The target is the delta subunit of mitochondrial ATP synthase from the yeast Hanseniaspora. The site considered here spans a group of beta strands, the loops around them and the neighbouring helices near the C-terminus.

Target sequence: MFSLRTTALRSLRRTYATEGAAENVLKLQFAVPYNTFYKSSPVKQVNIPLESGRAGILANHVPVVEQLSSGVVEVFETDASQPGKKFFISSGFASVQPDSTLNITCAEAFELDSFDLSKVQSLKSEAEKNLNNADQTIATDAKIQFDILSKLEAELK

The starting design is a 65-residue minibinder with three helices: DEKERIEKFIEVVKERFKEYREALKNDDPETPKEYRKLKILVKHMFLALNNKPPEEYEEIKEAMQ

Backbone model:
């Protein structure tokens, strides 16, 4: 106990200064119940979909909680000048903790290349047929369908 | 502290998604409107997959029929 306390005090002061440098590293936690995409993994940047548009999260981002819209999460693992790995999400929340950990929690998410453009286009065409349906429940549901399928189609093209 | 507050918020979000999955299974007429939108979003993401979805989604697939 004695030696640990004395060494720990000096180590803690040096460690705090060193940990300030470590806070320049963004860590990504991104998983759904059935799949882990990133587990506390160092990344350069993550672009997230917000109602207002896309936002970029970097290591020095302030702590925040943001509601995510459906759209694309793009993860830049080593170099933000190259296209990142893309995931399409339903909706969810992103949180940035004081230790520069980004947690993305969403209902459903898939890698963008898991989707079939032909199926998306066929489903979009079916939704379009119902946009003016006399039954307001059908028309309202069709608008939701059309919106997400249009977003997904745009990202796949 | 800030970290603990954010972690507690994340747990609340996870619980809400658990409720969503139960609502999906049961097609409950009292399901909140926001879960209906999410159900439609998830269904169409699922239908747009190029491969068979993971087995964990079979339960959701049947609920969406």
């Amino acid at each position: 106990m004695f030696s640990l306390r004395t060494t720990a005090l000096r180590s803690l002061r040096r460690t705090y200064a060193t940990e300030g440098a470590a806070e320049n590293v963004l860590k990504l936690q991104f998983a759904v119940p059935y799949n882990t995409f990133y587990k506390s993994s160092p990344v350069k940047q993550v672009n997230i979909p917000l109602e207002s548009g896309r936002a970029g999260i970097l290591a020095n981002h302030v702590p925040v909680v943001e509601q995510l819209s459906s759209g694309v999460v793009e993860v830049f693992e080593t170099d933000a000048s190259q296209p990142g790995k893309k995931f399409f999400i339903s909706s969810g929340f992103a949180s940035v903790q004081p230790d520069s950990t980004l947690n993305i929690t969403c209902a459903e998410a898939f890698e963008l290349d898991s989707f079939d453009l032909s199926k998306v286009q066929s489903l979009k065409s079916e939704a379009e047929k119902n946009l003016n349906n006399a039954d307001q429940t059908i028309a309202t549901d069709a608008k939701i369908q059309f919106d997400i399928l249009s977003k997904l189609e745009a990202e796949l093209k | 502290d800030e970290k603990e507050r954010i972690e507690k918020f994340i747990e609340v979000v996870k619980e809400r998604f658990k409720e969503y999955r139960e609502a999906l299974k049961n097609d409950d007429p009292e399901t909140p409107k926001e879960y209906r939108k999410l159900k439609i979003l998830v269904k169409h993401m699922f239908l747009a997959l190029n491969n068979k979805p993971p087995e964990e989604y079979e339960e959701i697939k049947e609920a969406m029929q």

All structures and binding outcomes described here are computed predictions, not measurements.

In the starting model, the binder's first helix lies across the target's strands, while its second helix and the following loop run from target Asp141 and Ile144 toward Phe110 and Phe115. Each mutant is built on the baseline, the best design so far, and compared with it.

The first mutant is I6M+L38I+I40F. Binder Ile6 rests on target Val65, binder Leu38 on target Ala107, and binder Ile40 on target Asp141, Ile144 and Gln145. This form is predicted to perform worse than the baseline. It cannot be placed reliably on the target, so its contacts are unknown. All three replacements remain hydrophobic, which suggests that shape matters, but none can be blamed individually.

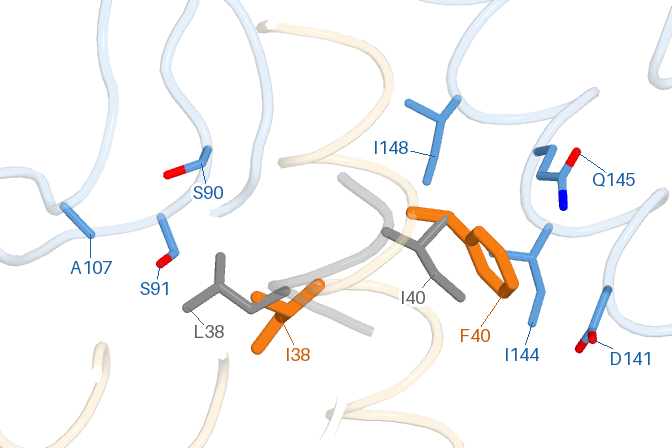
Binder replacements I40F and L38I near target Ala107, Asp141, Ile144 and Gln145, with old side chains gray, new ones orange and target residues blue. The close-ups each come from a single predicted structure, whose polar contacts are dashed; only those that persist from model to model count as bonds in the text.

F17N replaces a first-helix ring that lies against target Thr105, Cys106 and Ala107. The prediction points to a loss in affinity, and no dependable binding arrangement emerges. A small, polar asparagine probably cannot cover the strand surface as phenylalanine does.

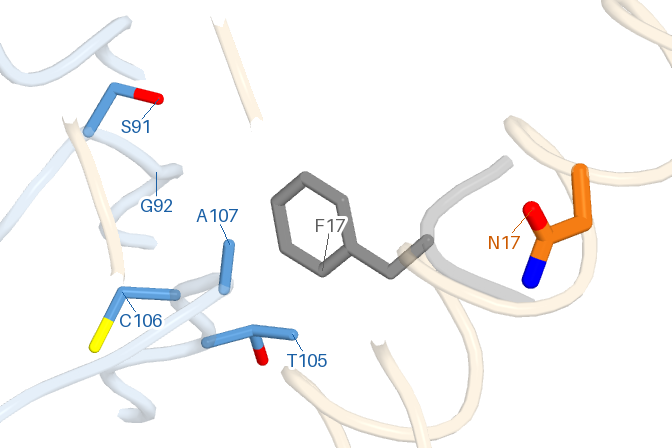
F17N, overlaid on the earlier design's pose, near target Gly92, Thr105, Cys106 and Ala107.

V42T changes a second-helix valine that touches target Glu108. The mutant is classed as affinity-enhancing in the model. Binder Thr42 keeps the contact and adds a hydrogen bond to that glutamate, while binder Leu41 gains contact with target Ser90. Threonine has nearly the shape of valine with a hydroxyl in place of a methyl, so it likely gives the carboxylate a partner without needing more room. V42T joins the baseline.

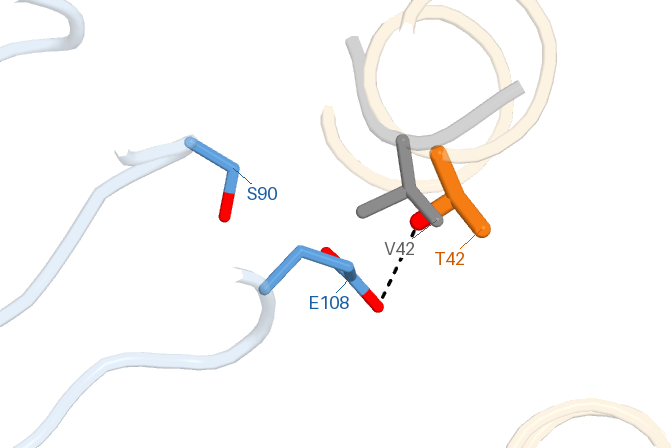
V42T beside target Ser90 and Glu108.

Next is F9L+R36H+L38I. In the updated baseline, binder Phe9 sits against target Tyr34, Glu108 and Phe110, binder Arg36 forms a salt bridge with target Asp141, and binder Leu38 meets target Ala107. Grafting on these replacements is predicted to loosen the binder's grip greatly. The binder shifts: its Leu9 has no stable partner, its His36 makes a hydrogen bond in place of the salt bridge, and its Ile38 only grazes target Ser91 and Ala107. Losing both an aromatic contact and a charge pair could explain the drop, though their effects cannot be separated.

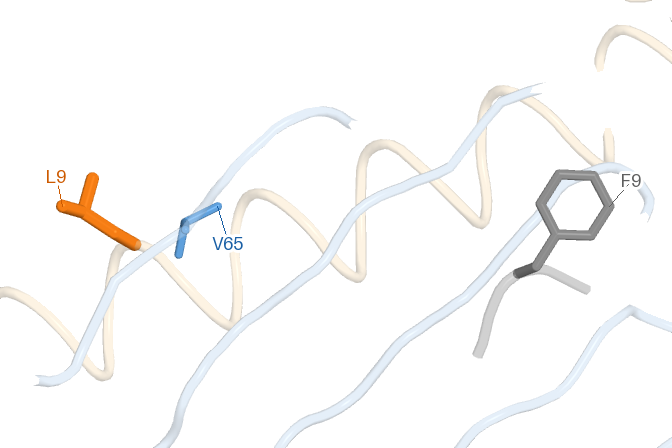
F9L near target Val65, with the old binder overlaid on the new pose.

L41I alters a second-helix leucine that touches target Ser90 and Ile148. Its computed affinity comes out about even with the baseline. Isoleucine reaches the same partners, although binder Met45 loses contact with target Ile148 and binder Ala48 with target Phe115. A similarly sized aliphatic side chain seems tolerable in this setting, but the baseline keeps leucine.

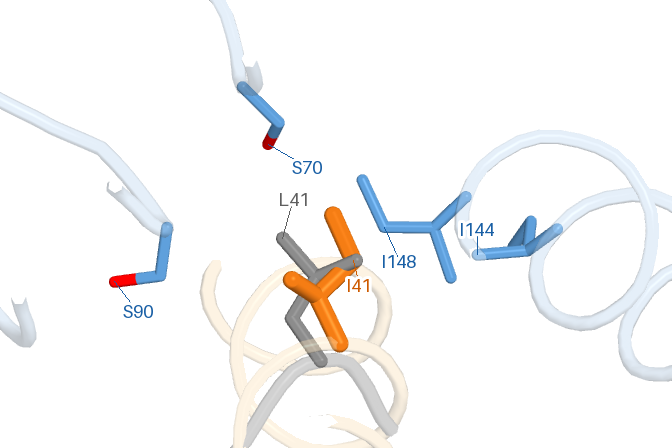
L41I among target Ser70, Ser90, Ile144 and Ile148.

L49F lies in the loop after the second helix, where leucine contacts target Phe110, Ser114 and Phe115 and its backbone hydrogen-bonds to target Lys119. According to the prediction, the replacement makes the binder far worse at holding the target. Phenylalanine keeps all of these contacts, so they do not explain the result.

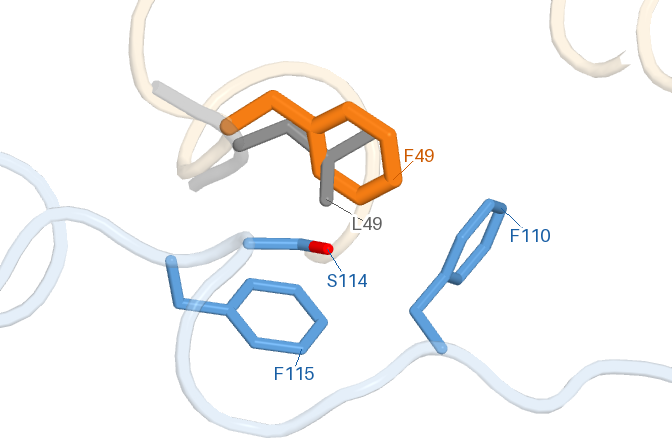
L49F beside target Phe110, Ser114 and Phe115.

I40A shortens the second-helix side chain that lies against target Asp141, Ile144 and Gln145. In the model, this form performs far worse than the baseline. Alanine only brushes target Ile144 and Gln145, and a new hydrogen bond from binder Arg36 to the backbone of target Thr137 does not compensate. The bulk of isoleucine is probably needed to fill the space against this target helix.

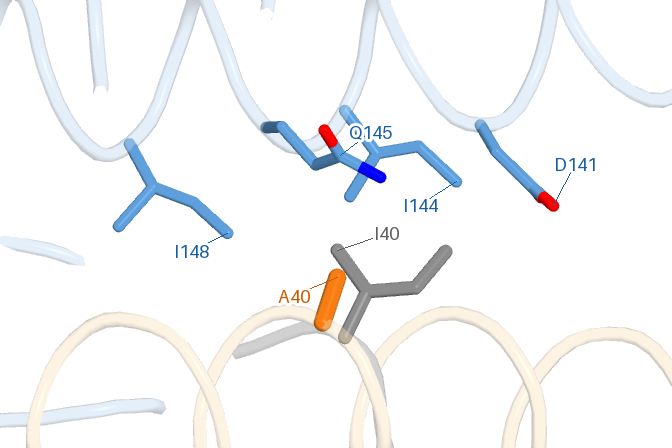
I40A facing target Asp141, Ile144, Gln145 and Ile148.

L41N+H44K+L49M changes three interface positions. Binder Leu41 touches target Ser90 and Ile148, binder His44 touches target Gln145 and Leu149, and binder Leu49 lies by target Phe110, Ser114 and Phe115. The expected result is a large loss in affinity, and the model finds no trustworthy placement. Putting polar or charged groups against hydrophobic target residues may be costly, but this mutant isolates none of its replacements.

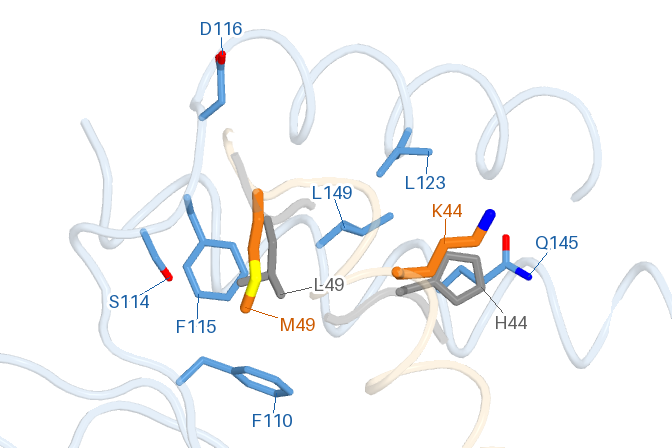
L49M and H44K near target Phe110, Phe115, Leu123, Gln145 and Leu149.

In R5G+I40T+L41F, the outgoing arginine touches target Asn35, the isoleucine target Asp141, Ile144 and Gln145, and the leucine target Ser90 and Ile148. The prediction classes this mutant as strongly affinity-reducing. Binder Gly5 makes no lasting contact, and binder Thr40 misses target Asp141. Binder Phe41 spreads across target Phe88, Ile89, Ser90, Glu108, Phe110 and Ile148, while binder Met45 loses target Ile89, Ser90 and Glu108. The ring appears to displace its neighbour, a reminder that one residue's new contacts can come at another's expense. Glycine may also destabilize the first helix.

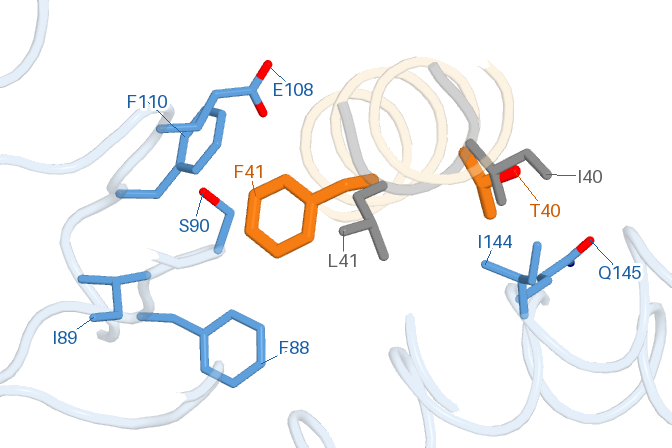
L41F and I40T near target Phe88, Ser90, Glu108, Phe110 and Ile144.

R5L+L49F+N50P replaces the same arginine beside target Asn35, along with two loop residues. Binder Leu49 contacts target Phe110, Ser114 and Phe115, while binder Asn50 hydrogen-bonds to the backbone of target Asp113 and Ser114 and touches target Asp116. Together, the replacements greatly improve the modelled grip, and all three join V42T in the baseline.

Binder Leu5 has no regular target partner, and binder Phe49 keeps the leucine's contacts. Binder Pro50 gives up the asparagine's hydrogen bonds but rests on target Asp116, with a backbone hydrogen bond to target Lys119. The whole binder shifts, bringing its Phe9 onto target Val65 and Phe93 and its Ile10 onto target Ser95, as in the starting model. Proline restricts the backbone and may shape the loop to suit the adjacent ring. Since L49F alone fared badly, the gain seems to depend on the combination, with the shares of R5L and N50P unresolved.

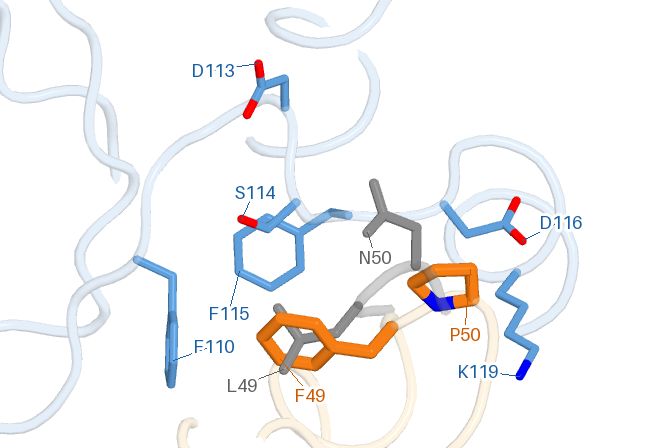
L49F and N50P beside target Phe110, Asp113, Ser114, Phe115, Asp116 and Lys119.

F9W enlarges the binder ring that now lies on target Val65 and Phe93. Its predicted affinity comes out far behind the baseline. No reliable complex is available to inspect, but the larger indole may not fit where the first helix meets the strands.

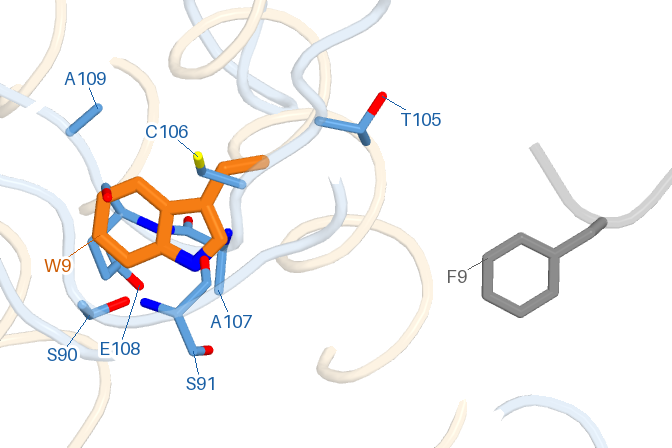
F9W, overlaid on the earlier design's pose, with target Ser90, Ser91 and Thr105 through Ala109.

M45L changes a central second-helix residue that reaches target Phe88, Ser90, Glu108, Phe115 and Ile148. By the prediction, it makes the binder worse at holding the target. Leucine keeps most of those partners but loses target Glu108, while binder Ile40 regains target Gln145. Methionine's longer, flexible chain probably follows this pocket better than a branched one.

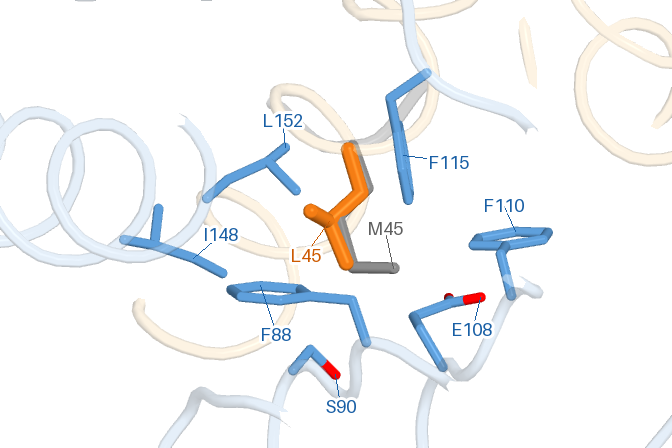
M45L among target Phe88, Ser90, Glu108, Phe115 and Ile148.

F49L restores the original loop residue where phenylalanine touches target Phe110, Ser114 and Phe115. This form is computed to perform far worse than the baseline. Leucine has the same partners, but binder Thr42 loses its hydrogen bond to target Glu108 and binder Pro50 leaves target Asp116. New contacts, including a salt bridge from binder Arg21 to target Glu108, do not make up for the change. With binder Leu5 and Pro50 present, the preference at position 49 has reversed, perhaps because the ring now helps seat the rest of the interface.

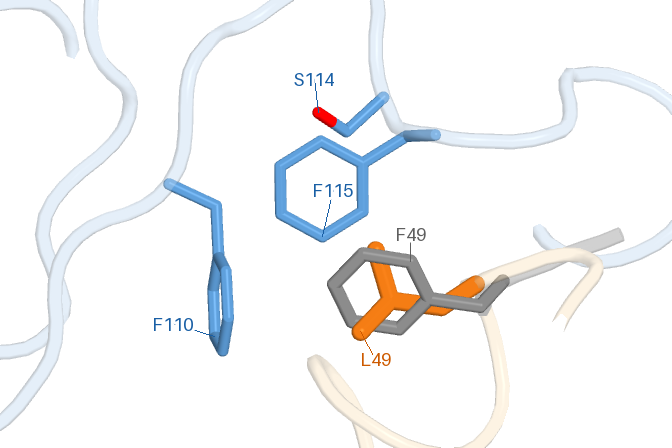
F49L beside target Phe110, Ser114 and Phe115.

In D27G+L41I+K52N, binder loop residues Asp27 and Lys52 have no consistent target contact, while binder Leu41 touches target Ser90, Ile144 and Ile148. The model indicates a large loss in affinity. Binder Gly27 stays off the target, binder Asn52 just skims target Lys119, and binder Ile41 loses target Ile144. The binder also moves, so that its first helix leaves target Val65, Phe93 and Ser95 for Tyr34 and Asn35. That move may account for the loss. L41I was neutral on an earlier baseline, so either the loop replacements or its new context could be responsible.

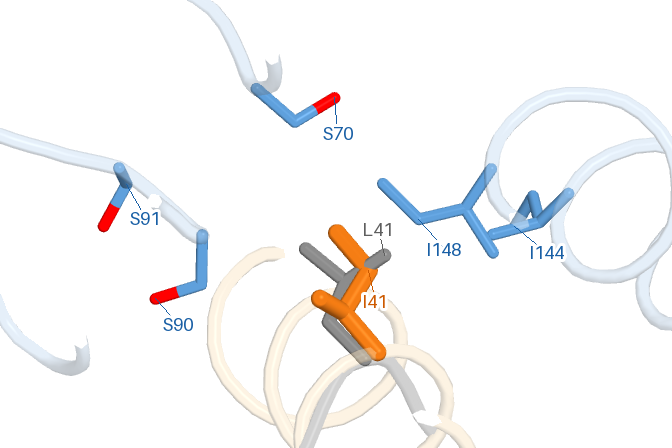
L41I near target Ser90, Ser91, Ile144 and Ile148.

D1M replaces the binder's N-terminal aspartate, which has no persistent contact with the target. The computed classification is strongly affinity-reducing, and the binder's position becomes uncertain. Contacts offer no explanation. Aspartate can stabilize the start of a helix, but that is only a possibility here.

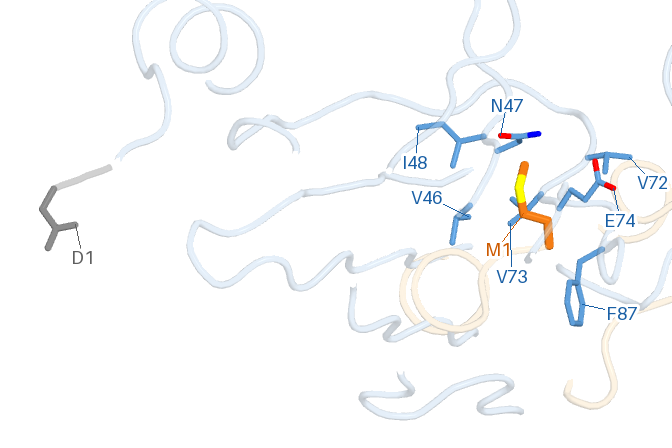
D1M, overlaid on the earlier design's pose, with target Val46, Asn47, Ile48, Glu74 and Phe87.

L5Q+I6N+R21M alters the first helix. Binder Leu5 has no settled partner, binder Ile6 touches target Gln97, and binder Arg21 lies against target Pro33 and Tyr34. Adding these replacements is predicted to loosen the grip severely, leaving no credible placement. Swapping two hydrophobic residues for polar ones and removing the arginine may unsettle the helix, though their separate effects are unknown.

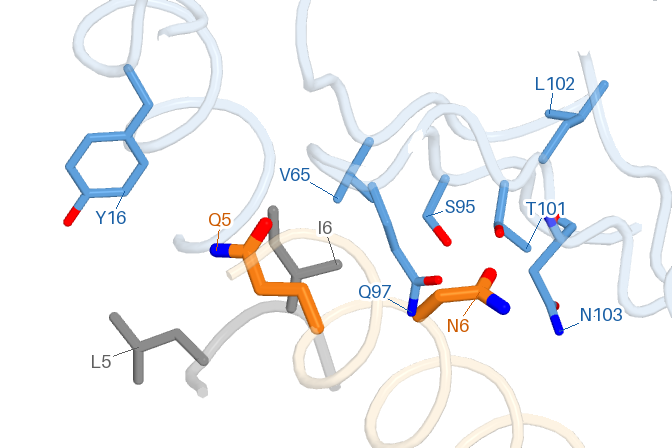
I6N and L5Q, overlaid on the earlier design's pose, near target Val65, Ser95, Gln97 and Asn103.

The best design overall is R5L+V42T+L49F+N50P, which has a confidently modelled interface and is predicted to bind far better than the start.

Final sequence: DEKELIEKFIEVVKERFKEYREALKNDDPETPKEYRKLKILTKHMFLAFPNKPPEEYEEIKEAMQ

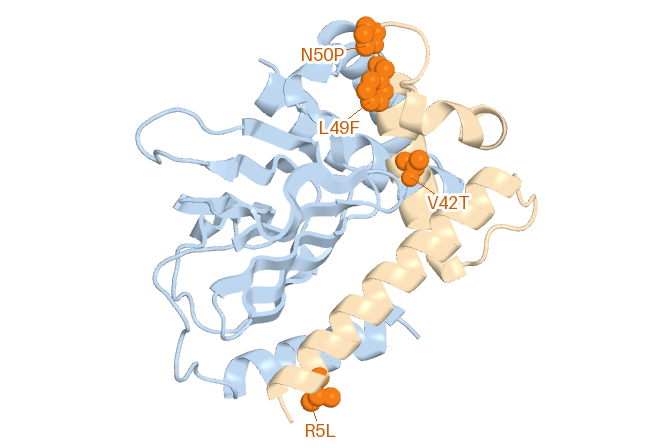
The whole final complex, with the target pale blue, the binder pale orange and the side chains that differ from the start shown as orange spheres.

For this target, the predictions favor a largely hydrophobic second helix with a few well-placed polar groups. That means a bulky aliphatic residue such as binder Ile40 against target Ile144, a medium-sized one such as binder Leu41 by target Ser90 and Ile148, and flexible binder Met45 reaching target Phe88 and Phe115. Binder Thr42 supplies a small hydrogen-bond donor for target Glu108. The best design also keeps binder Arg36 paired with target Asp141 and binder His44 against target Gln145 and Leu149, although neither is tested alone.

On the first helix, the predictions favor phenylalanine at binder positions 9 and 17, covering the target's strands around Phe93 and Thr105. In the binder's loop, they favor Phe49 against target Phe110 and Phe115, but only in the background that carries binder Pro50 and Leu5, so those three are best kept together. They disfavor shrinking binder position 40 to alanine, putting asparagine at 17, enlarging 9 to tryptophan or branching 45 to leucine. They also caution against treating a residue such as binder Asp1 as free to change simply because it lies outside the interface.